# Shaping a minibinder against DNA polymerase III subunit alpha

The starting design is a 93-residue minibinder that lays its second and third helices across a mostly helical surface of the target. That target is DNA polymerase III subunit alpha from Nautiliaceae, and the sequence used here may be just one domain of it.

Target: MSEINIKKNYFEFKNALSKGDTKSAEEAFRKAFEDAFVLYQLKLTNNEKFNLQNDEELFAVVTLFDNMIGFWKEGLIDEGIAFAESMIDLVDSPKLKEMFKGYSLGMQAGLSVDEFLKEYVDLSKIDAEFPQFLCNFKEKIKELID

Starting design: SHLTKEETIALMFKTVEEYEKKIDAVPVNENNKKAAKKGKKIVHLIARFLRYFIKKAAKSDNPGVLRTAVRDVQNFVVDTKNLIARVKALAAQ

On the binder's helix 2, I42 and I46 lie against the target's L44, while F49, Y52 and F53 meet an aromatic patch that includes the target's F33, F37, Y40 and F71. Helix 3 makes more polar contacts, running from the target's R30 and E34 past Q41 to T45.

Every structure and outcome here is computed by a prediction model, and no binding was measured. Each trial makes one edit to the binder and compares it with the running best, initially the starting design.

## Contacts along helices 2 and 3

Trial 1 is I42T, on helix 2, where the isoleucine rests against the target's L44 and T45. How does the variant compare with the running best in affinity?

Result: It is predicted to outperform it, and I42T is carried forward. Threonine keeps both neighbours, although the binder's R71 loses its nonpolar contact with the target's E34. The contacts don't explain the gain; a smaller branched side chain may simply fit more comfortably.

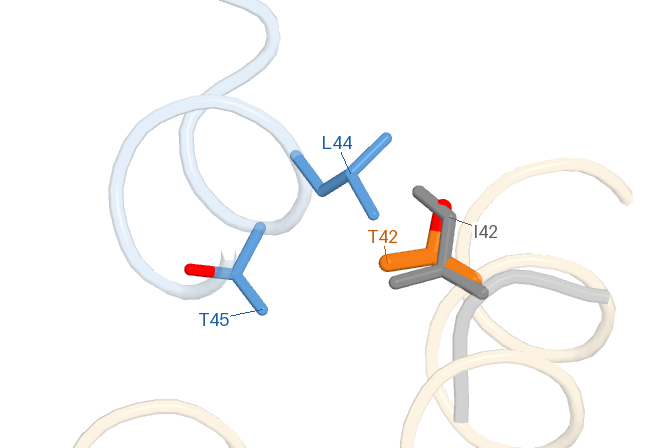
I42T beside the target's L44 and T45, with the old side chain gray, the new one orange and target residues blue. Each close-up shows one of several predicted models, with close polar atoms joined by dashes; the text counts only contacts that most of the models share.

Trial 2 is T68S, on helix 3. The threonine hydrogen-bonds to the target's R30 and E34 and leans on the latter. Does the edit loosen the binder's hold?

Result: No, the predicted hold becomes firmer, and T68S is kept. Serine preserves these contacts, and the binder's R71 settles back against E34. Shedding a methyl group while keeping the hydroxyl probably eases a tight spot.

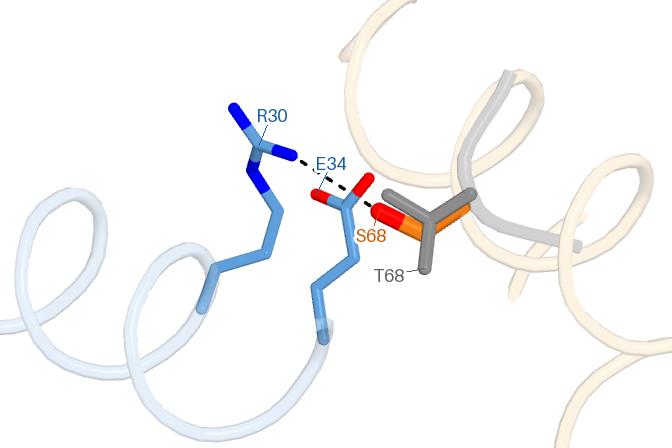
T68S with the target's R30 and E34.

## Helix 2 and the aromatic patch

Trial 3 is R48L. The arginine touches the target's D78 and forms a salt bridge with its E79. True or false: the edit changes binding very little.

Result: True in the prediction, so R48 stays. Leucine lies against E79 but cannot pair with its charge. The salt bridge seems to be worth little, as is common when water competes for both partners.

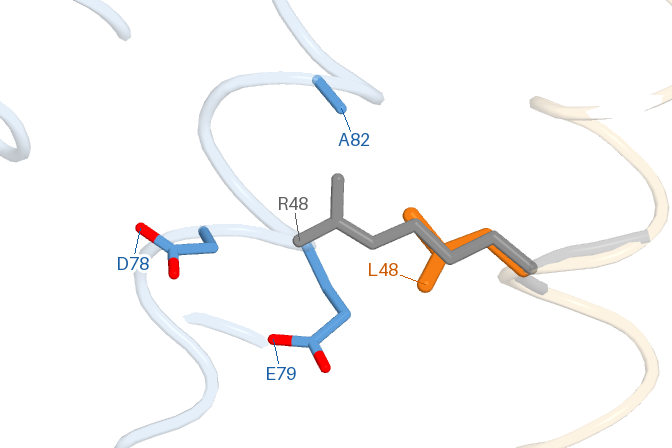
R48L with the target's D78, E79 and A82.

Trial 4 is F49G. In the running best, this ring nestles among the target's Y40, F71, E79, A82 and F83. Would the edit leave the binder binding any differently?

Result: Yes, far more weakly by prediction, and it is dropped. The model can no longer place the binder with confidence. Glycine presumably leaves the hydrophobic pocket empty, and it may also destabilize the helix.

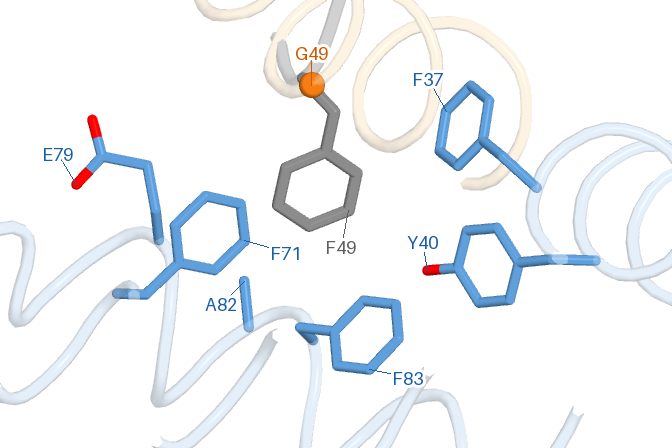
F49G with the target's F37, Y40, F71, E79, A82 and F83.

Trial 5, F49H, puts a different ring into that same pocket. Does it make a better binder?

Result: No, a far worse one in the model, so F49 remains. Histidine touches the target's F37, Y40 and F83 and hydrogen-bonds to Y40, but loses F71, E79 and A82. The binder's L45 picks up A82, while its R48 loses the salt bridge. Burying a polar ring among these greasy side chains likely costs more than the hydrogen bond repays.

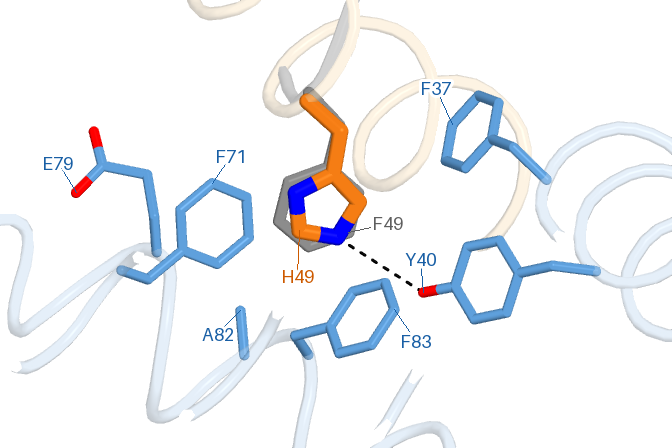
F49H with the target's F37, Y40, F71, E79, A82 and F83.

Trial 6, T42F, returns to the threonine lying against the target's L44 and T45. How does this variant's affinity compare with the running best?

Result: It is predicted to fall far short, and T42 stays. Phenylalanine touches L44 but loses T45. With threonine ahead of both isoleucine and phenylalanine, this site appears to have little room for bulk.

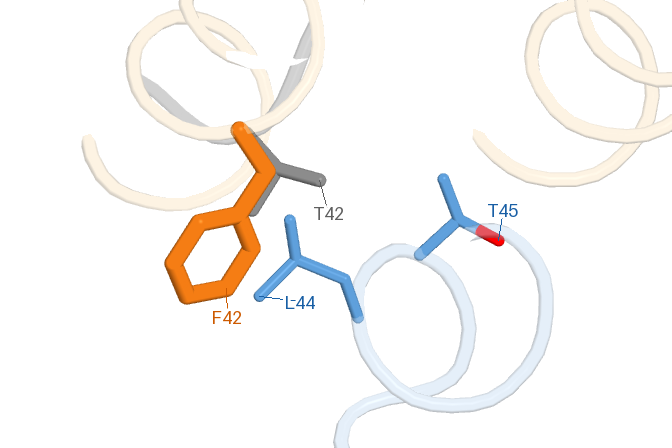
T42F with the target's L44 and T45.

## Around the target's F37

Trial 7 is D72L, on helix 3. The aspartate sits against the target's F37, and its backbone hydrogen-bonds to the target's Q41. Does the edit weaken the hold?

Result: No, the computed hold becomes firmer, and D72L is carried forward. Leucine keeps both contacts and also reaches the target's E34. Further along, the binder's N75 now touches V38 and hydrogen-bonds to Q41, and its D79 meets the target's L42. A hydrocarbon side chain plausibly suits the F37 ring better than a carboxylate does, and removing a negative charge near E34 may help too.

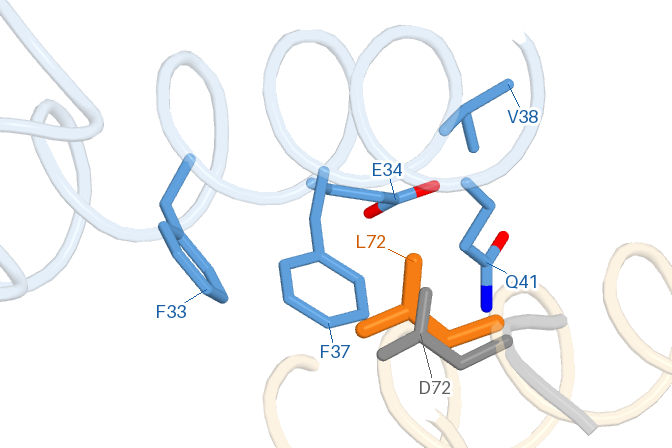
D72L with the target's F33, E34, F37, V38 and Q41.

Trial 8 is F49L. The phenylalanine now contacts the target's F37, Y40, F71, E79, A82 and F83. True or false: this edit makes very little difference to binding.

Result: True, as modelled, and F49 is retained. Leucine reaches all of those except A82, which the binder's L45 takes over. The binder's F53 gains the target's F71, and its L72 slips off E34. Set beside glycine and histidine, this suggests that the pocket needs hydrophobic bulk, aromatic or otherwise.

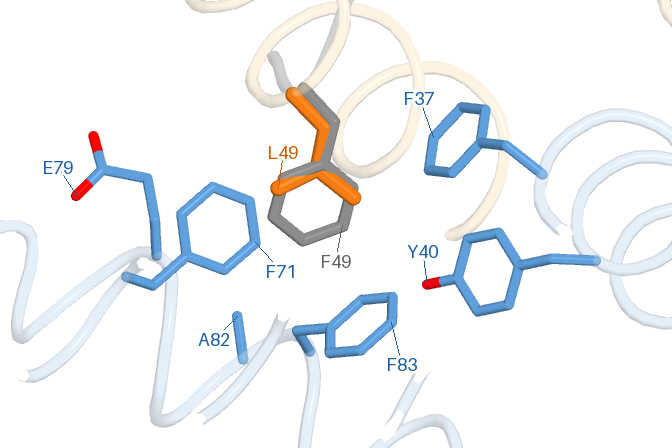
F49L with the target's F37, Y40, F71, E79, A82 and F83.

## The polar rim

Trial 9 is K38L, on helix 2. The lysine lies along N47, in a target loop, and hydrogen-bonds to it. Would the variant bind any differently?

Result: No, predicted binding is essentially the same, so K38 stays. Leucine still touches N47 but cannot make the hydrogen bond, which seems to contribute little.

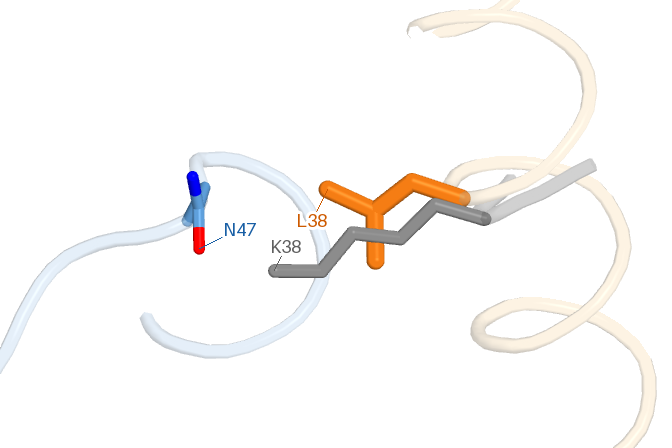
K38L with the target's N47.

Trial 10 is R86L, late in helix 3. The arginine hydrogen-bonds to the target's N46 and to the backbone of its T45. Does the edit improve the binder?

Result: No, it is computed to be about as good, and R86 stays. Leucine finds no lasting partner, and the binder's D79 loses the target's L42. These peripheral hydrogen bonds may be easily replaced by ones to water.

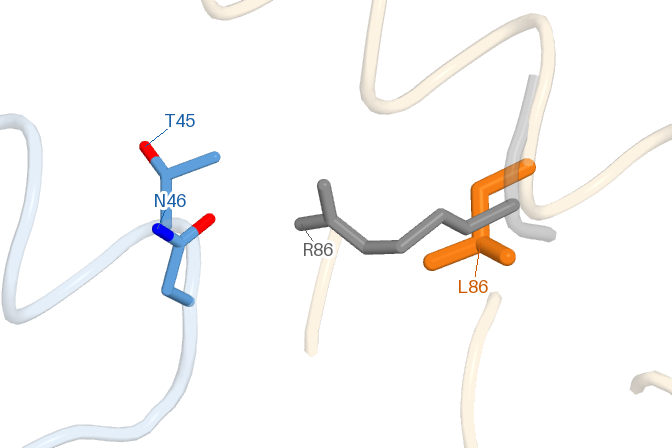
R86L with the target's T45 and N46.

Trial 11 is Y52H, on helix 2. The tyrosine covers the target's F71 and L76 and hydrogen-bonds to its E74. Where does the variant stand against the running best in affinity?

Result: The prediction is a close match, so Y52 remains. Histidine keeps only F71, while the binder's F53 also reaches that ring and its R48 touches the target's D78. Those additions may offset the losses. Histidine is perhaps tolerated here, unlike at 49, because this position borders the patch.

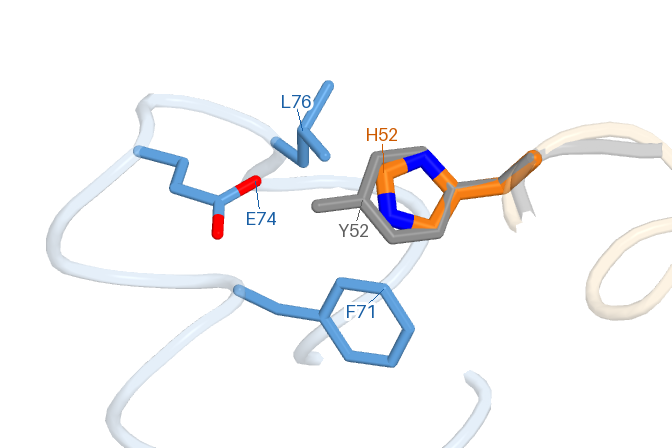
Y52H with the target's F71, E74 and L76.

Trial 12 is K56N, a turn further along helix 2, where the lysine only grazes the target's E74. Does the edit reduce the binder's hold?

Result: No, the modelled hold is about the same, and K56 stays. Asparagine makes no persistent contact with the target. The binder's Y52 loses its hydrogen bond to E74, and its F53 gains the target's F71. As in the previous trial, E74 looks like an optional partner.

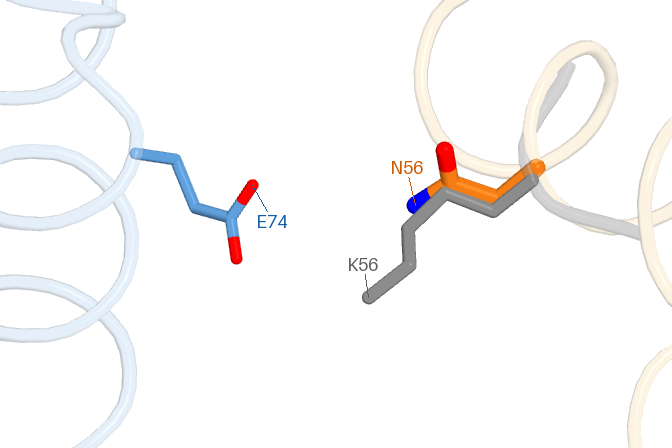
K56N with the target's E74.

## Helix 3 beside the target's R30 and E34

Trial 13 is S68Y. The serine sits against the target's E34 and hydrogen-bonds to both it and R30. True or false: binding changes very little.

Result: False; predicted binding deteriorates, and the edit is dropped. Tyrosine touches both residues but hydrogen-bonds to neither. The binder also loses the hydrogen bonds from its G64 backbone to R30 and from its N75 to Q41. Its R67 moves away from the like-charged R30, which does not rescue the design. The ring probably props the helix away from the target.

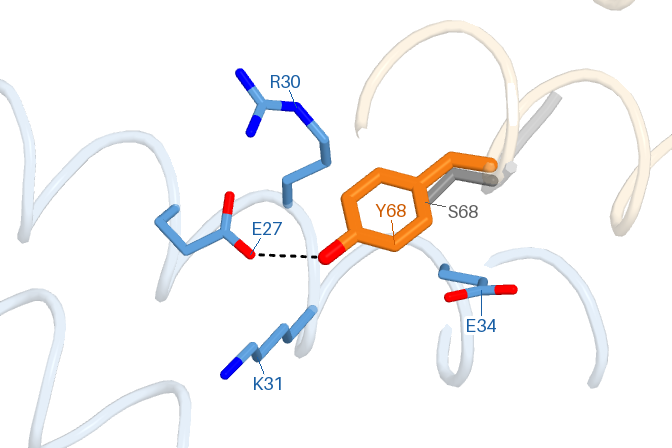
S68Y with the target's E27, R30, K31 and E34.

Trial 14, S68H, replaces the same serine between the target's R30 and E34 with histidine. Would this variant bind any differently from the running best?

Result: Yes, more weakly in the prediction, so S68 stays. Histidine also touches both partners without hydrogen-bonding, and the binder's G64 and R67 again part from R30. Its L72 loses E34, though its R48 gains D78. Serine ahead of threonine and of both rings points to a cramped site best served by a small hydroxyl.

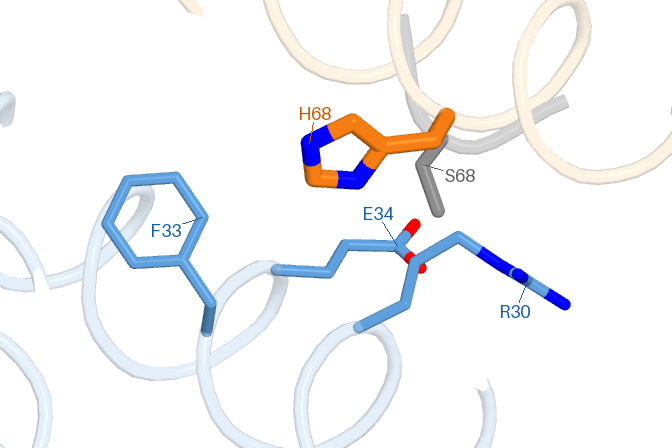
S68H with the target's R30, F33 and E34.

## Polar partners on both helices

Trial 15 is K38R, back at the helix 2 lysine that touches and hydrogen-bonds to the target's N47. Does arginine make this a better binder?

Result: No, it is predicted to be much the same, and K38 stays. Arginine touches N47 without the hydrogen bond, and the binder's R48 picks up the target's D78. With lysine, leucine and arginine all comparable, the position seems undemanding.

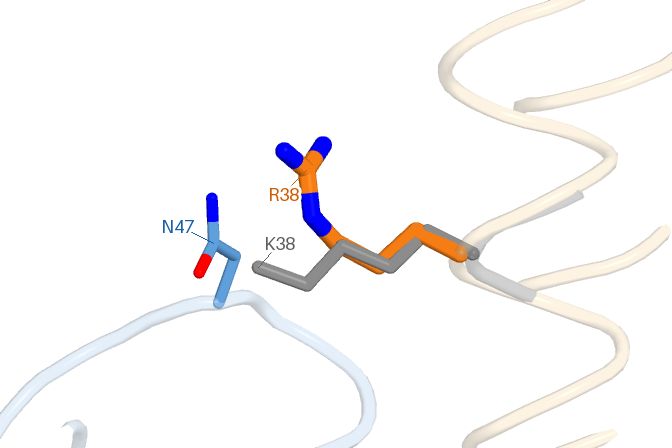
K38R with the target's N47.

Trial 16 is N75T, on helix 3. The asparagine rests on the target's V38 and hydrogen-bonds to its Q41. How does the variant's affinity compare?

Result: Its predicted affinity closely matches the running best, so N75 remains. Threonine lies against both residues, and Q41 gains a hydrogen bond to the backbone of the binder's F76. One bond may simply stand in for the other.

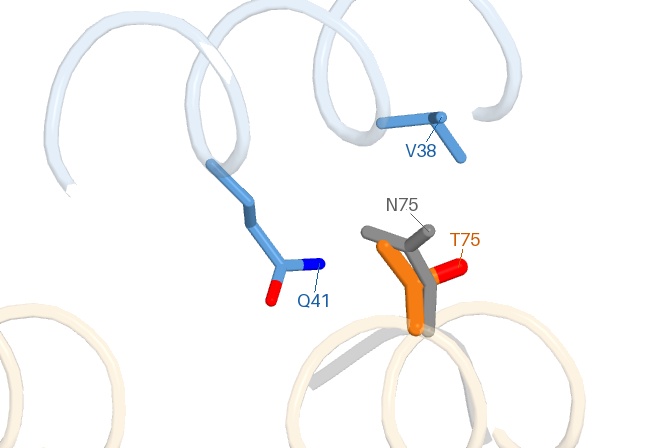
N75T with the target's V38 and Q41.

Trial 17 is R71Y, also on helix 3. The arginine lies along the target's E34 and forms salt bridges with E34 and D35. Does the edit loosen the hold?

Result: No, the computed hold is essentially unaffected, and R71 stays. Tyrosine contacts the target's E34 and V38 and hydrogen-bonds to D35, while the binder's N75 loses its bond to Q41. The ring's packing and hydroxyl may make up for the lost charge pairing.

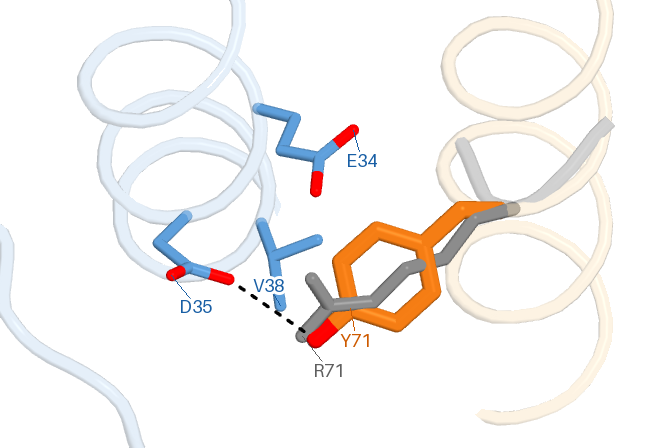
R71Y with the target's E34, D35 and V38.

## The whole interface

The best design overall carries I42T, T68S and D72L. It is predicted to bind far better than the starting design, and its interface is modelled with confidence.

Final design: SHLTKEETIALMFKTVEEYEKKIDAVPVNENNKKAAKKGKKTVHLIARFLRYFIKKAAKSDNPGVLRSAVRLVQNFVVDTKNLIARVKALAAQ

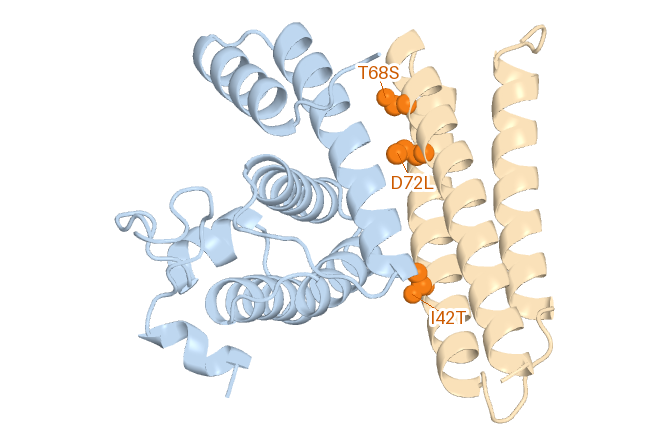
The final complex, with the target pale blue, the binder pale orange and the side chains that differ from the start as orange spheres.

The predictions favor a hydrophobic core against the target's aromatic patch. Binder position 49 needs a substantial nonpolar side chain, with phenylalanine and leucine serving about equally, and glycine and histidine are to be avoided. At position 72, beside the target's F37, leucine is preferred to aspartate. The binder's I46 and F53 also contact this hydrophobic face, but neither was varied.

On either side of that core, the predictions favor small residues: threonine at 42, against the target's L44 and T45, and serine at 68, where it hydrogen-bonds to the target's R30 and E34. Every ring tried at these positions lowers predicted binding.

Binder positions 38, 48, 52, 56, 71, 75 and 86 tolerate the replacements tried, even when a hydrogen bond or salt bridge disappears, though only one was changed at a time. By these predictions, the target mainly wants its aromatic patch covered with nonpolar side chains, and bulk kept out of positions 42 and 68.